Mutational analysis of an antibody interface with WspC

A helical surface that mixes aromatic and aliphatic side chains with lysines and arginines poses a double problem: a binder must cover the nonpolar groups while compensating any charges it removes from water. The site considered here, on the chemotaxis protein methyltransferase WspC from Pseudomonas, is of this kind, and the binder is an antibody Fv. All structures and binding outcomes below are computed predictions rather than measurements.

Target sequence: MFYWLGLLSEVEGSVAQAQGFYRKALYLQPQHSESLAQLAALLAAQGDSAGARRLQDRAARGANKQGNH

Starting design: VH: QVQLQQSGPRLVRPSQTLSLTCAISGDSVTNSDNVWSWIRQSPSRGLEWLGRTMYFSRWFNDYAVSVKSRITVNPDTSRNQFTLQLNSVTPEDTALYYCARIYLDDDGDYYNYFDYWGQGTLVTVSS VL: QSALTQPASVSGSPGQSITISCTGTSSNIGGGHPVNWYQQHPDKAPKVLLYEATKRPSGVSSRFSGSKSGNTASLTISGLQAEDQADYHCSSLANNGEEVFGGGTKLTVL

Backbone model:
Amino acid sequence: MFYWLGLLSEVEGSVAQAQGFYRKALYLQPQHSESLAQLAALLAAQGDSAGARRLQDRAARGANKQGNH
Amino acid sequence: QVQLQQSGPRLVRPSQTLSLTCAISGDSVTNSDNVWSWIRQSPSRGLEWLGRTMYFSRWFNDYAVSVKSRITVNPDTSRNQFTLQLNSVTPEDTALYYCARIYLDDDGDYYNYFDYWGQGTLVTVSS
Amino acid sequence: QSALTQPASVSGSPGQSITISCTGTSSNIGGGHPVNWYQQHPDKAPKVLLYEATKRPSGVSSRFSGSKSGNTASLTISGLQAEDQADYHCSSLANNGEEVFGGGTKLTVL
Repeated sequence: MFYWLGLLSEVEGSVAQAQGFYRKALYLQPQHSESLAQLAALLAAQGDSAGARRLQDRAARGANKQGNH
Repeated sequence: QVQLQQSGPRLVRPSQTLSLTCAISGDSVTNSDNVWSWIRQSPSRGLEWLGRTMYFSRWFNDYAVSVKSRITVNPDTSRNQFTLQLNSVTPEDTALYYCARIYLDDDGDYYNYFDYWGQGTLVTVSS
Repeated sequence: QSALTQPASVSGSPGQSITISCTGTSSNIGGGHPVNWYQQHPDKAPKVLLYEATKRPSGVSSRFSGSKSGNTASLTISGLQAEDQADYHCSSLANNGEEVFGGGTKLTVL
């Protein structure tokens, strides 16, 4: 369960490790809203606002799970 | 440029273990951006994903339910390769076997496609 | 029996457009999981054409385009050429973490 390993890594202060776990969580579950939110927050805190926005846009698409156009 | 070079026997008898190797050049088997998979192809079933291994702080493996009781995918960091072992084979395991990579990257919206494939190994299971 | 359903074959003449469908379920395509398309010529490994249903990797012709709605993704090849004669496979990720493939579609260029 990569999402929980990501959260544990953040508690332990290992931001790079947390990001890696959230990316793997998103590989297995691309619309996992908690992993998208946590990874977006980490990217924004590092000044990668474009990456954070891409993940937030992806989260918004996942809220429309039927693939509506 | 990444290359995946496969090796292993082409004929395996029923009930034996099928064992294939995928040697990697141009990247590391321990690069946490990579997911390493085995996929097979037969006329009756088409492409069929068998399992993966990936490294992030430790090794994580996932296997297809259809073969989970018989399969092992093993990384070998000293030789920069990963192997497939499929136990107790039957003629239904006759297929063209591929190793393949998925590269996980932050540059795009989504990255889970197989970008590099081995050359394929046709394995026949027959007495 | 494939997790994703594709027509077994399609055909077209040079210059025409053709479309190949790929239908899954709410456990894969319909659950918001990405769809990838692969082209496979005889005796060669598959090569990715599209990822995330619509996006082309570098080096893939704009004649290849894709769409997705509900449980169904589509690959469209416009301006059909002889070298497009190949097998085409769709894939997605299932909720249980398995990579899943369609049964493949043989495209014949007449």

Numbering runs sequentially along each chain, not by an antibody scheme. Binder residues are labelled heavy or light. Each round is compared with the baseline, the best design up to that point.

Round 1. Light G31Q replaces a CDR-L1 glycine that only grazes target Q31 and K65. On a quick pass, the mutation seems neutral for predicted binding, and the baseline stands. The mutant cannot be placed on the target with confidence, so the role of the glutamine is unknown.

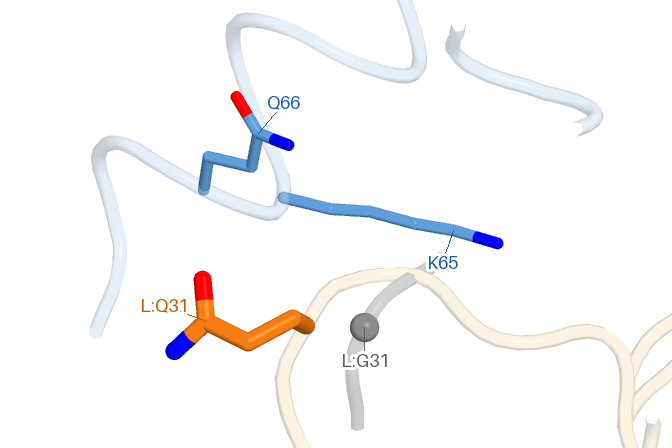
Light G31Q, with the old residue in gray, the new one in orange, and target K65 and Q66 in blue. The close-ups each come from a single predicted structure, whose polar contacts are dashed; the text goes by what most predictions agree on, which may be fewer bonds.

Round 2. Heavy R52G removes a CDR-H2 arginine that lies against target Y27 and hydrogen-bonds to it. Here the mutation lowers predicted binding and is discarded. No reliable pose emerges, but glycine has no side chain to supply either interaction, which probably accounts for the decline.

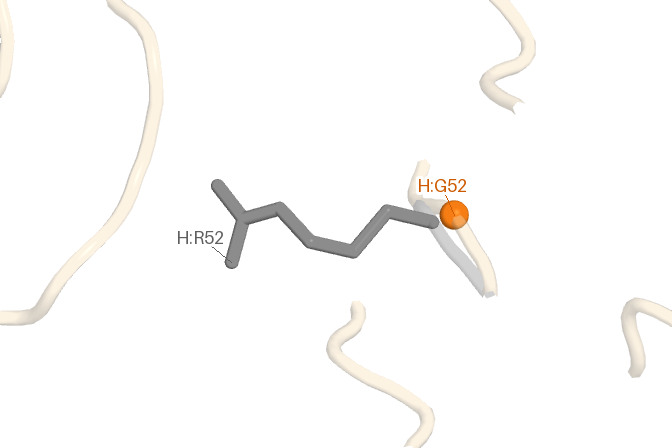
Heavy R52G, with the old binder laid onto the new pose and no target residue near enough to draw.

Round 3. Light G30A adds a methyl group to a CDR-L1 glycine in marginal contact with target K65 and Q66. When it comes to this mutation, modelled binding stays where it was, as does the baseline. The alanine finds no consistent partner, suggesting that it lies outside the working interface.

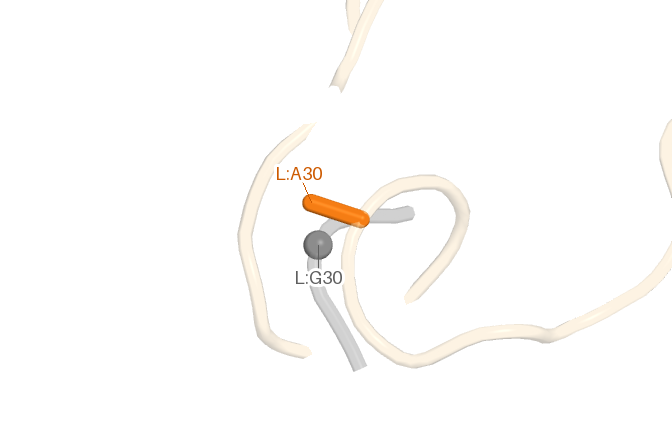
Light G30A, with no target residue within drawing range.

Round 4. Light G32S alters another CDR-L1 glycine, one that brushes target Q31 and K65. With serine, the binder is predicted to hold the target about as firmly, and glycine is retained. The serine rests against target Q31, while heavy D106 loses its salt bridge to target R23 and light H33 leaves target P30. These changes may offset one another, or each may matter little.

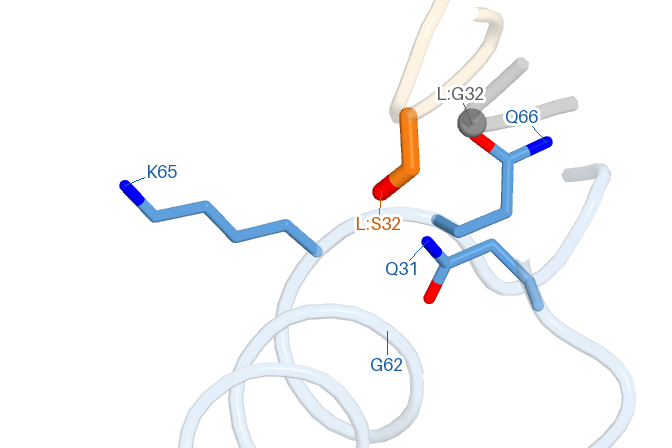
Light G32S alongside target Q31, G62, K65 and Q66.

Round 5. Heavy D106A truncates the CDR-H3 aspartate that lies against target R23 and forms a salt bridge with it. At first reading, the prediction seems binding-neutral, so the baseline is unchanged. The alanine makes no persistent target contact. The ion pair apparently contributes little in this design, as is common when water competes for both charges.

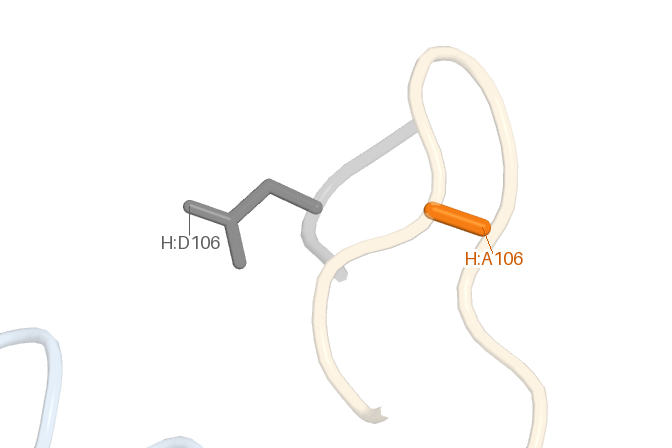
Heavy D106A, with the old binder superimposed on the new pose and no target residue close enough to show.

Round 6. Heavy F56I replaces a CDR-H2 phenylalanine that covers target Q17, G20, F21 and K24 along one helical face. Here the mutation raises predicted binding and enters the baseline. Isoleucine sits against target G20, F21 and K24, and heavy N34 gains a backbone hydrogen bond to target K24. A glycine leaves a shallow hollow on a helix, and a compact branched side chain may fit the one at target G20 better than a ring does.

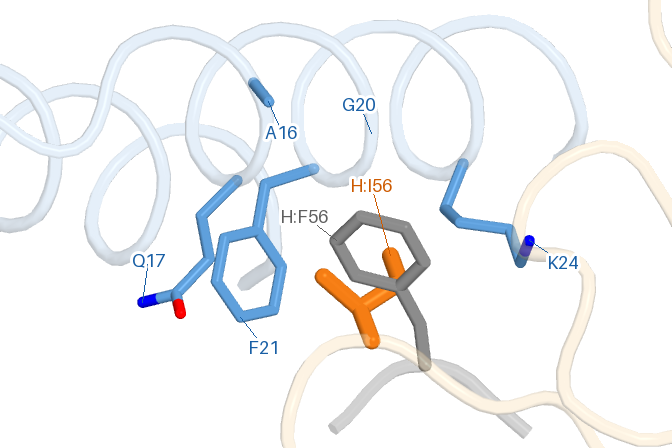
Heavy F56I with target A16, Q17, G20, F21 and K24.

Round 7. Heavy M54D puts an acid in place of a CDR-H2 methionine that contacts target F2 and K24. In this case, computed binding gets better, and the mutation joins heavy F56I in the baseline. The aspartate gives up target F2 but stays against target K24 and forms a salt bridge with it. Heavy D62, in the framework, now pairs with the same lysine, and light L93 reaches target Y27. Heavy S32 and N34 lose their backbone hydrogen bonds to target K24, and heavy V35 leaves target Y27. Matching the lysine's charge plausibly outweighs these losses.

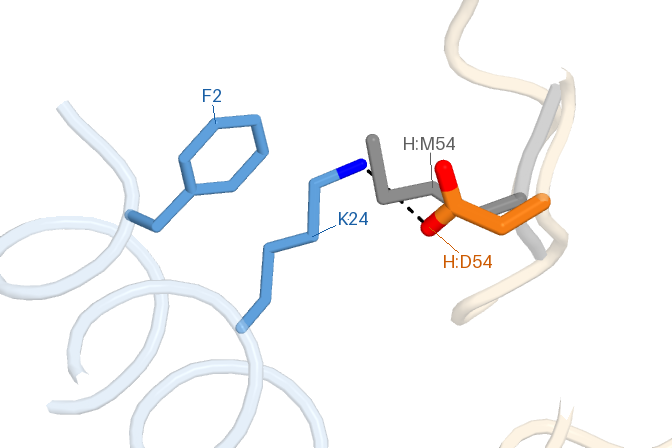
Heavy M54D beside target F2 and K24.

Round 8. Heavy I102T changes a CDR-H3 isoleucine that presses on target Y27. With threonine, the binder is expected to hold the target less firmly, so isoleucine stays. The shorter, more polar side chain scarcely reaches the tyrosine, which suggests that nonpolar cover of this ring matters.

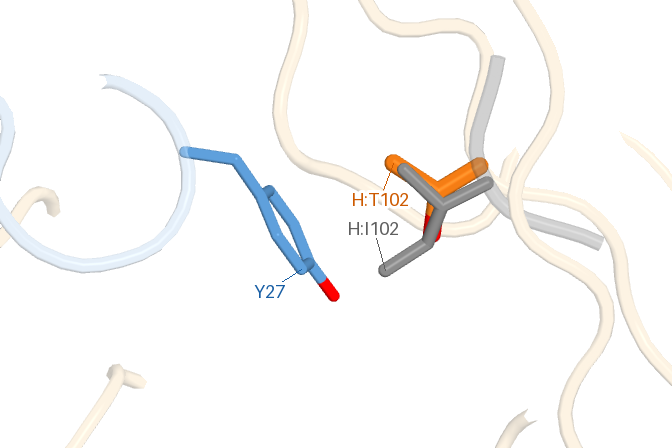
Heavy I102T and target Y27.

Round 9. Heavy S57M lengthens a CDR-H2 serine that touches target Q17. On a quick pass, the mutation seems to hurt predicted binding, and it is dropped. Methionine touches the same glutamine, so the contacts do not explain the result. One possibility is that a flexible nonpolar chain is poorly suited to this polar neighbour.

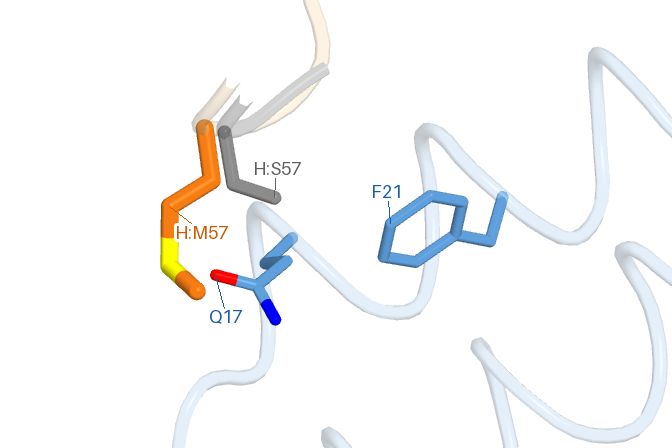
Heavy S57M with target Q17 and F21.

Round 10. Heavy D33R reverses the charge of a CDR-H1 aspartate that forms a salt bridge with target R23 in the baseline. Here the mutation raises modelled binding and is carried forward. The new arginine lies against target R23, bringing like charges close, and heavy D106 gains contact with target L43. Simple charge pairing would predict the opposite outcome. Arginines can stack through their flat guanidinium groups, and CDR-H3 may settle more favorably, but neither explanation is established.

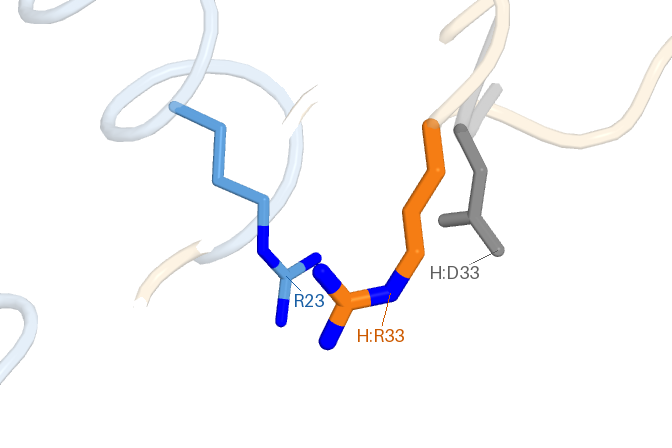
Heavy D33R next to target R23.

Round 11. Light G97K introduces a lysine at a CDR-L3 glycine that skims target L28. As for this mutation, predicted binding remains about where it was, and the baseline is kept. The lysine leans on target L28, while target K24 loses both its salt bridge to heavy D62 and its proximity to the positive charge of heavy R52. Favorable and unfavorable changes may roughly cancel.

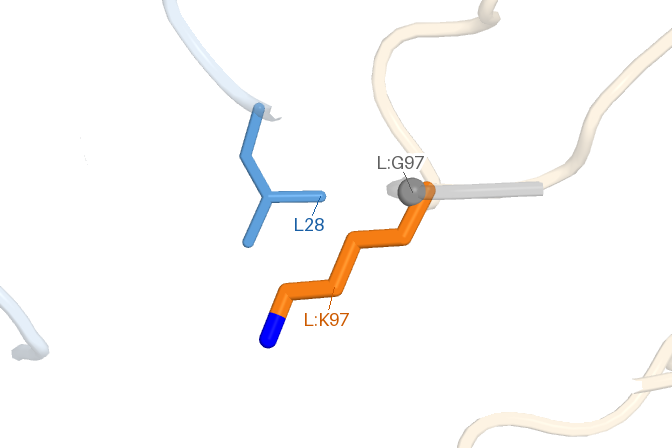
Light G97K and target L28.

Round 12. Heavy I56Y puts a ring back at the position where isoleucine now contacts target Q17, G20, F21 and K24. With tyrosine, the binder is predicted to hold the target far less firmly, and isoleucine is retained. Tyrosine keeps these partners except target Q17, which gains a hydrogen bond with heavy S57. Such modest changes do not account for so large a loss. Together with round 6, however, the result suggests that aromatic bulk fits poorly here, and burying a hydroxyl could add to the cost.

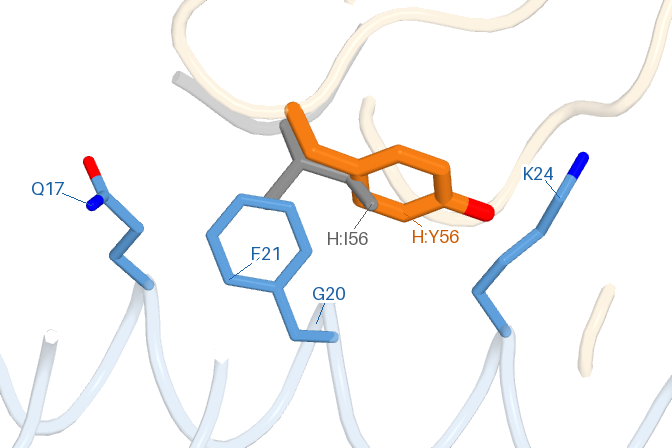
Heavy I56Y with target Q17, G20, F21 and K24.

Round 13. Heavy R52I replaces the arginine that covers and hydrogen-bonds to target Y27 while lying near the like charge of target K24. Even at first reading, the mutation seems to hurt predicted binding severely, and it is rejected. The pose is too uncertain to interpret. Since both glycine and isoleucine fall short, the arginine's reach and hydrogen bonding probably outweigh any repulsion from the lysine.

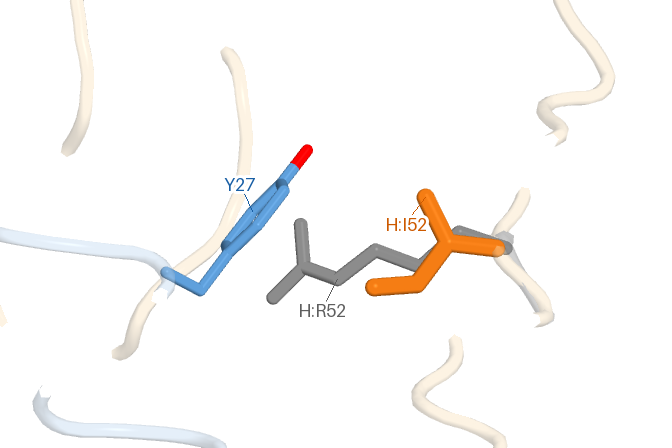
Heavy R52I and target Y27, with the old binder overlaid on the new pose.

Round 14. Heavy D54A removes the carboxylate that sits against target K24 and pairs with its charge. Here the mutation sharply lowers computed binding, so aspartate remains. Alanine hardly reaches the lysine, which is also no longer close to heavy R52. At target Y27, heavy V35 regains contact and light L93 loses it. Aspartate outperforms both methionine and alanine, pointing to its charge as the useful property.

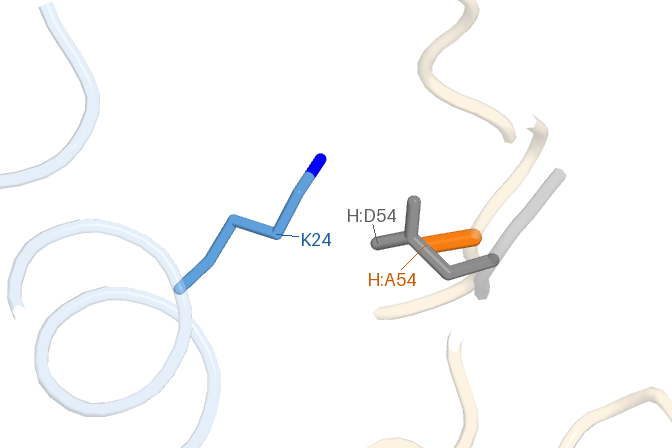
Heavy D54A beside target K24.

Round 15. Heavy S57Q substitutes an amide for the serine adjoining target Q17. When it comes to glutamine, predicted binding stays about level, and serine is kept. The glutamine both contacts and hydrogen-bonds to target Q17, while heavy Y110 comes to lie against target Y27 and bonds to its backbone. The new interactions may only repay the cost of ordering and desolvating a longer side chain, though polarity seems better tolerated here than methionine's nonpolar bulk.

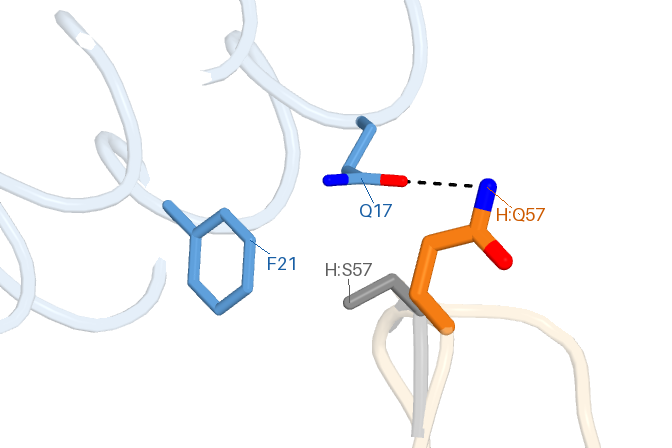
Heavy S57Q with target Q17 and F21.

The best design overall carries heavy D33R/M54D/F56I and an unchanged light chain. Its predicted binding is far better than that of the starting design, although its interface is modelled with only moderate confidence.

Final design: VH: QVQLQQSGPRLVRPSQTLSLTCAISGDSVTNSRNVWSWIRQSPSRGLEWLGRTDYISRWFNDYAVSVKSRITVNPDTSRNQFTLQLNSVTPEDTALYYCARIYLDDDGDYYNYFDYWGQGTLVTVSS VL: QSALTQPASVSGSPGQSITISCTGTSSNIGGGHPVNWYQQHPDKAPKVLLYEATKRPSGVSSRFSGSKSGNTASLTISGLQAEDQADYHCSSLANNGEEVFGGGTKLTVL

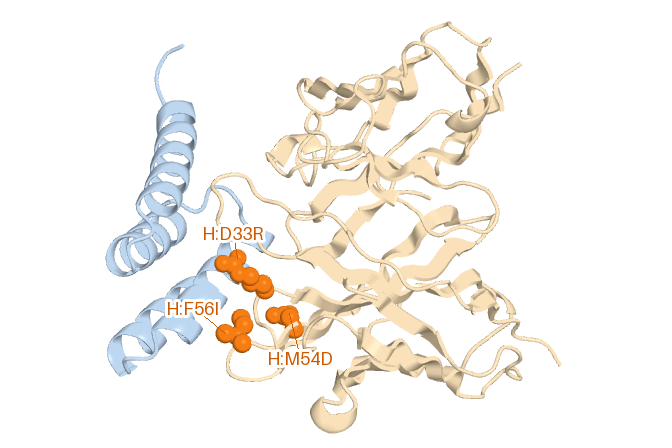
The whole final complex, with the target in pale blue, the binder in pale orange, and side chains that differ from the start as orange spheres.

The predictions favor a binder whose heavy chain engages the helix running through target G20, F21, K24 and Y27. They prefer a compact aliphatic side chain at heavy 56, a carboxylate at heavy 54 to pair with target K24, and both arginine at heavy 52 and nonpolar isoleucine at heavy 102 against target Y27. Arginine is preferred to aspartate at heavy 33, for uncertain reasons, and heavy 57 accepts the polar serine or glutamine. Heavy F60 covers a hydrophobic patch of target F2, L5 and F21, and heavy D107 and D109 pair with target R54 and R61, but these contributions are untested.

The changes to avoid, by the same predictions, are aromatic rings at heavy 56, methionine at heavy 57, threonine at heavy 102, and loss of heavy R52 or D54. The mutations tried at peripheral light-chain glycines make little difference. Charge complementarity is best judged site by site: modelled binding depends strongly on the acid at heavy 54 facing target K24, whereas the salt bridges to target R23 each appear dispensable.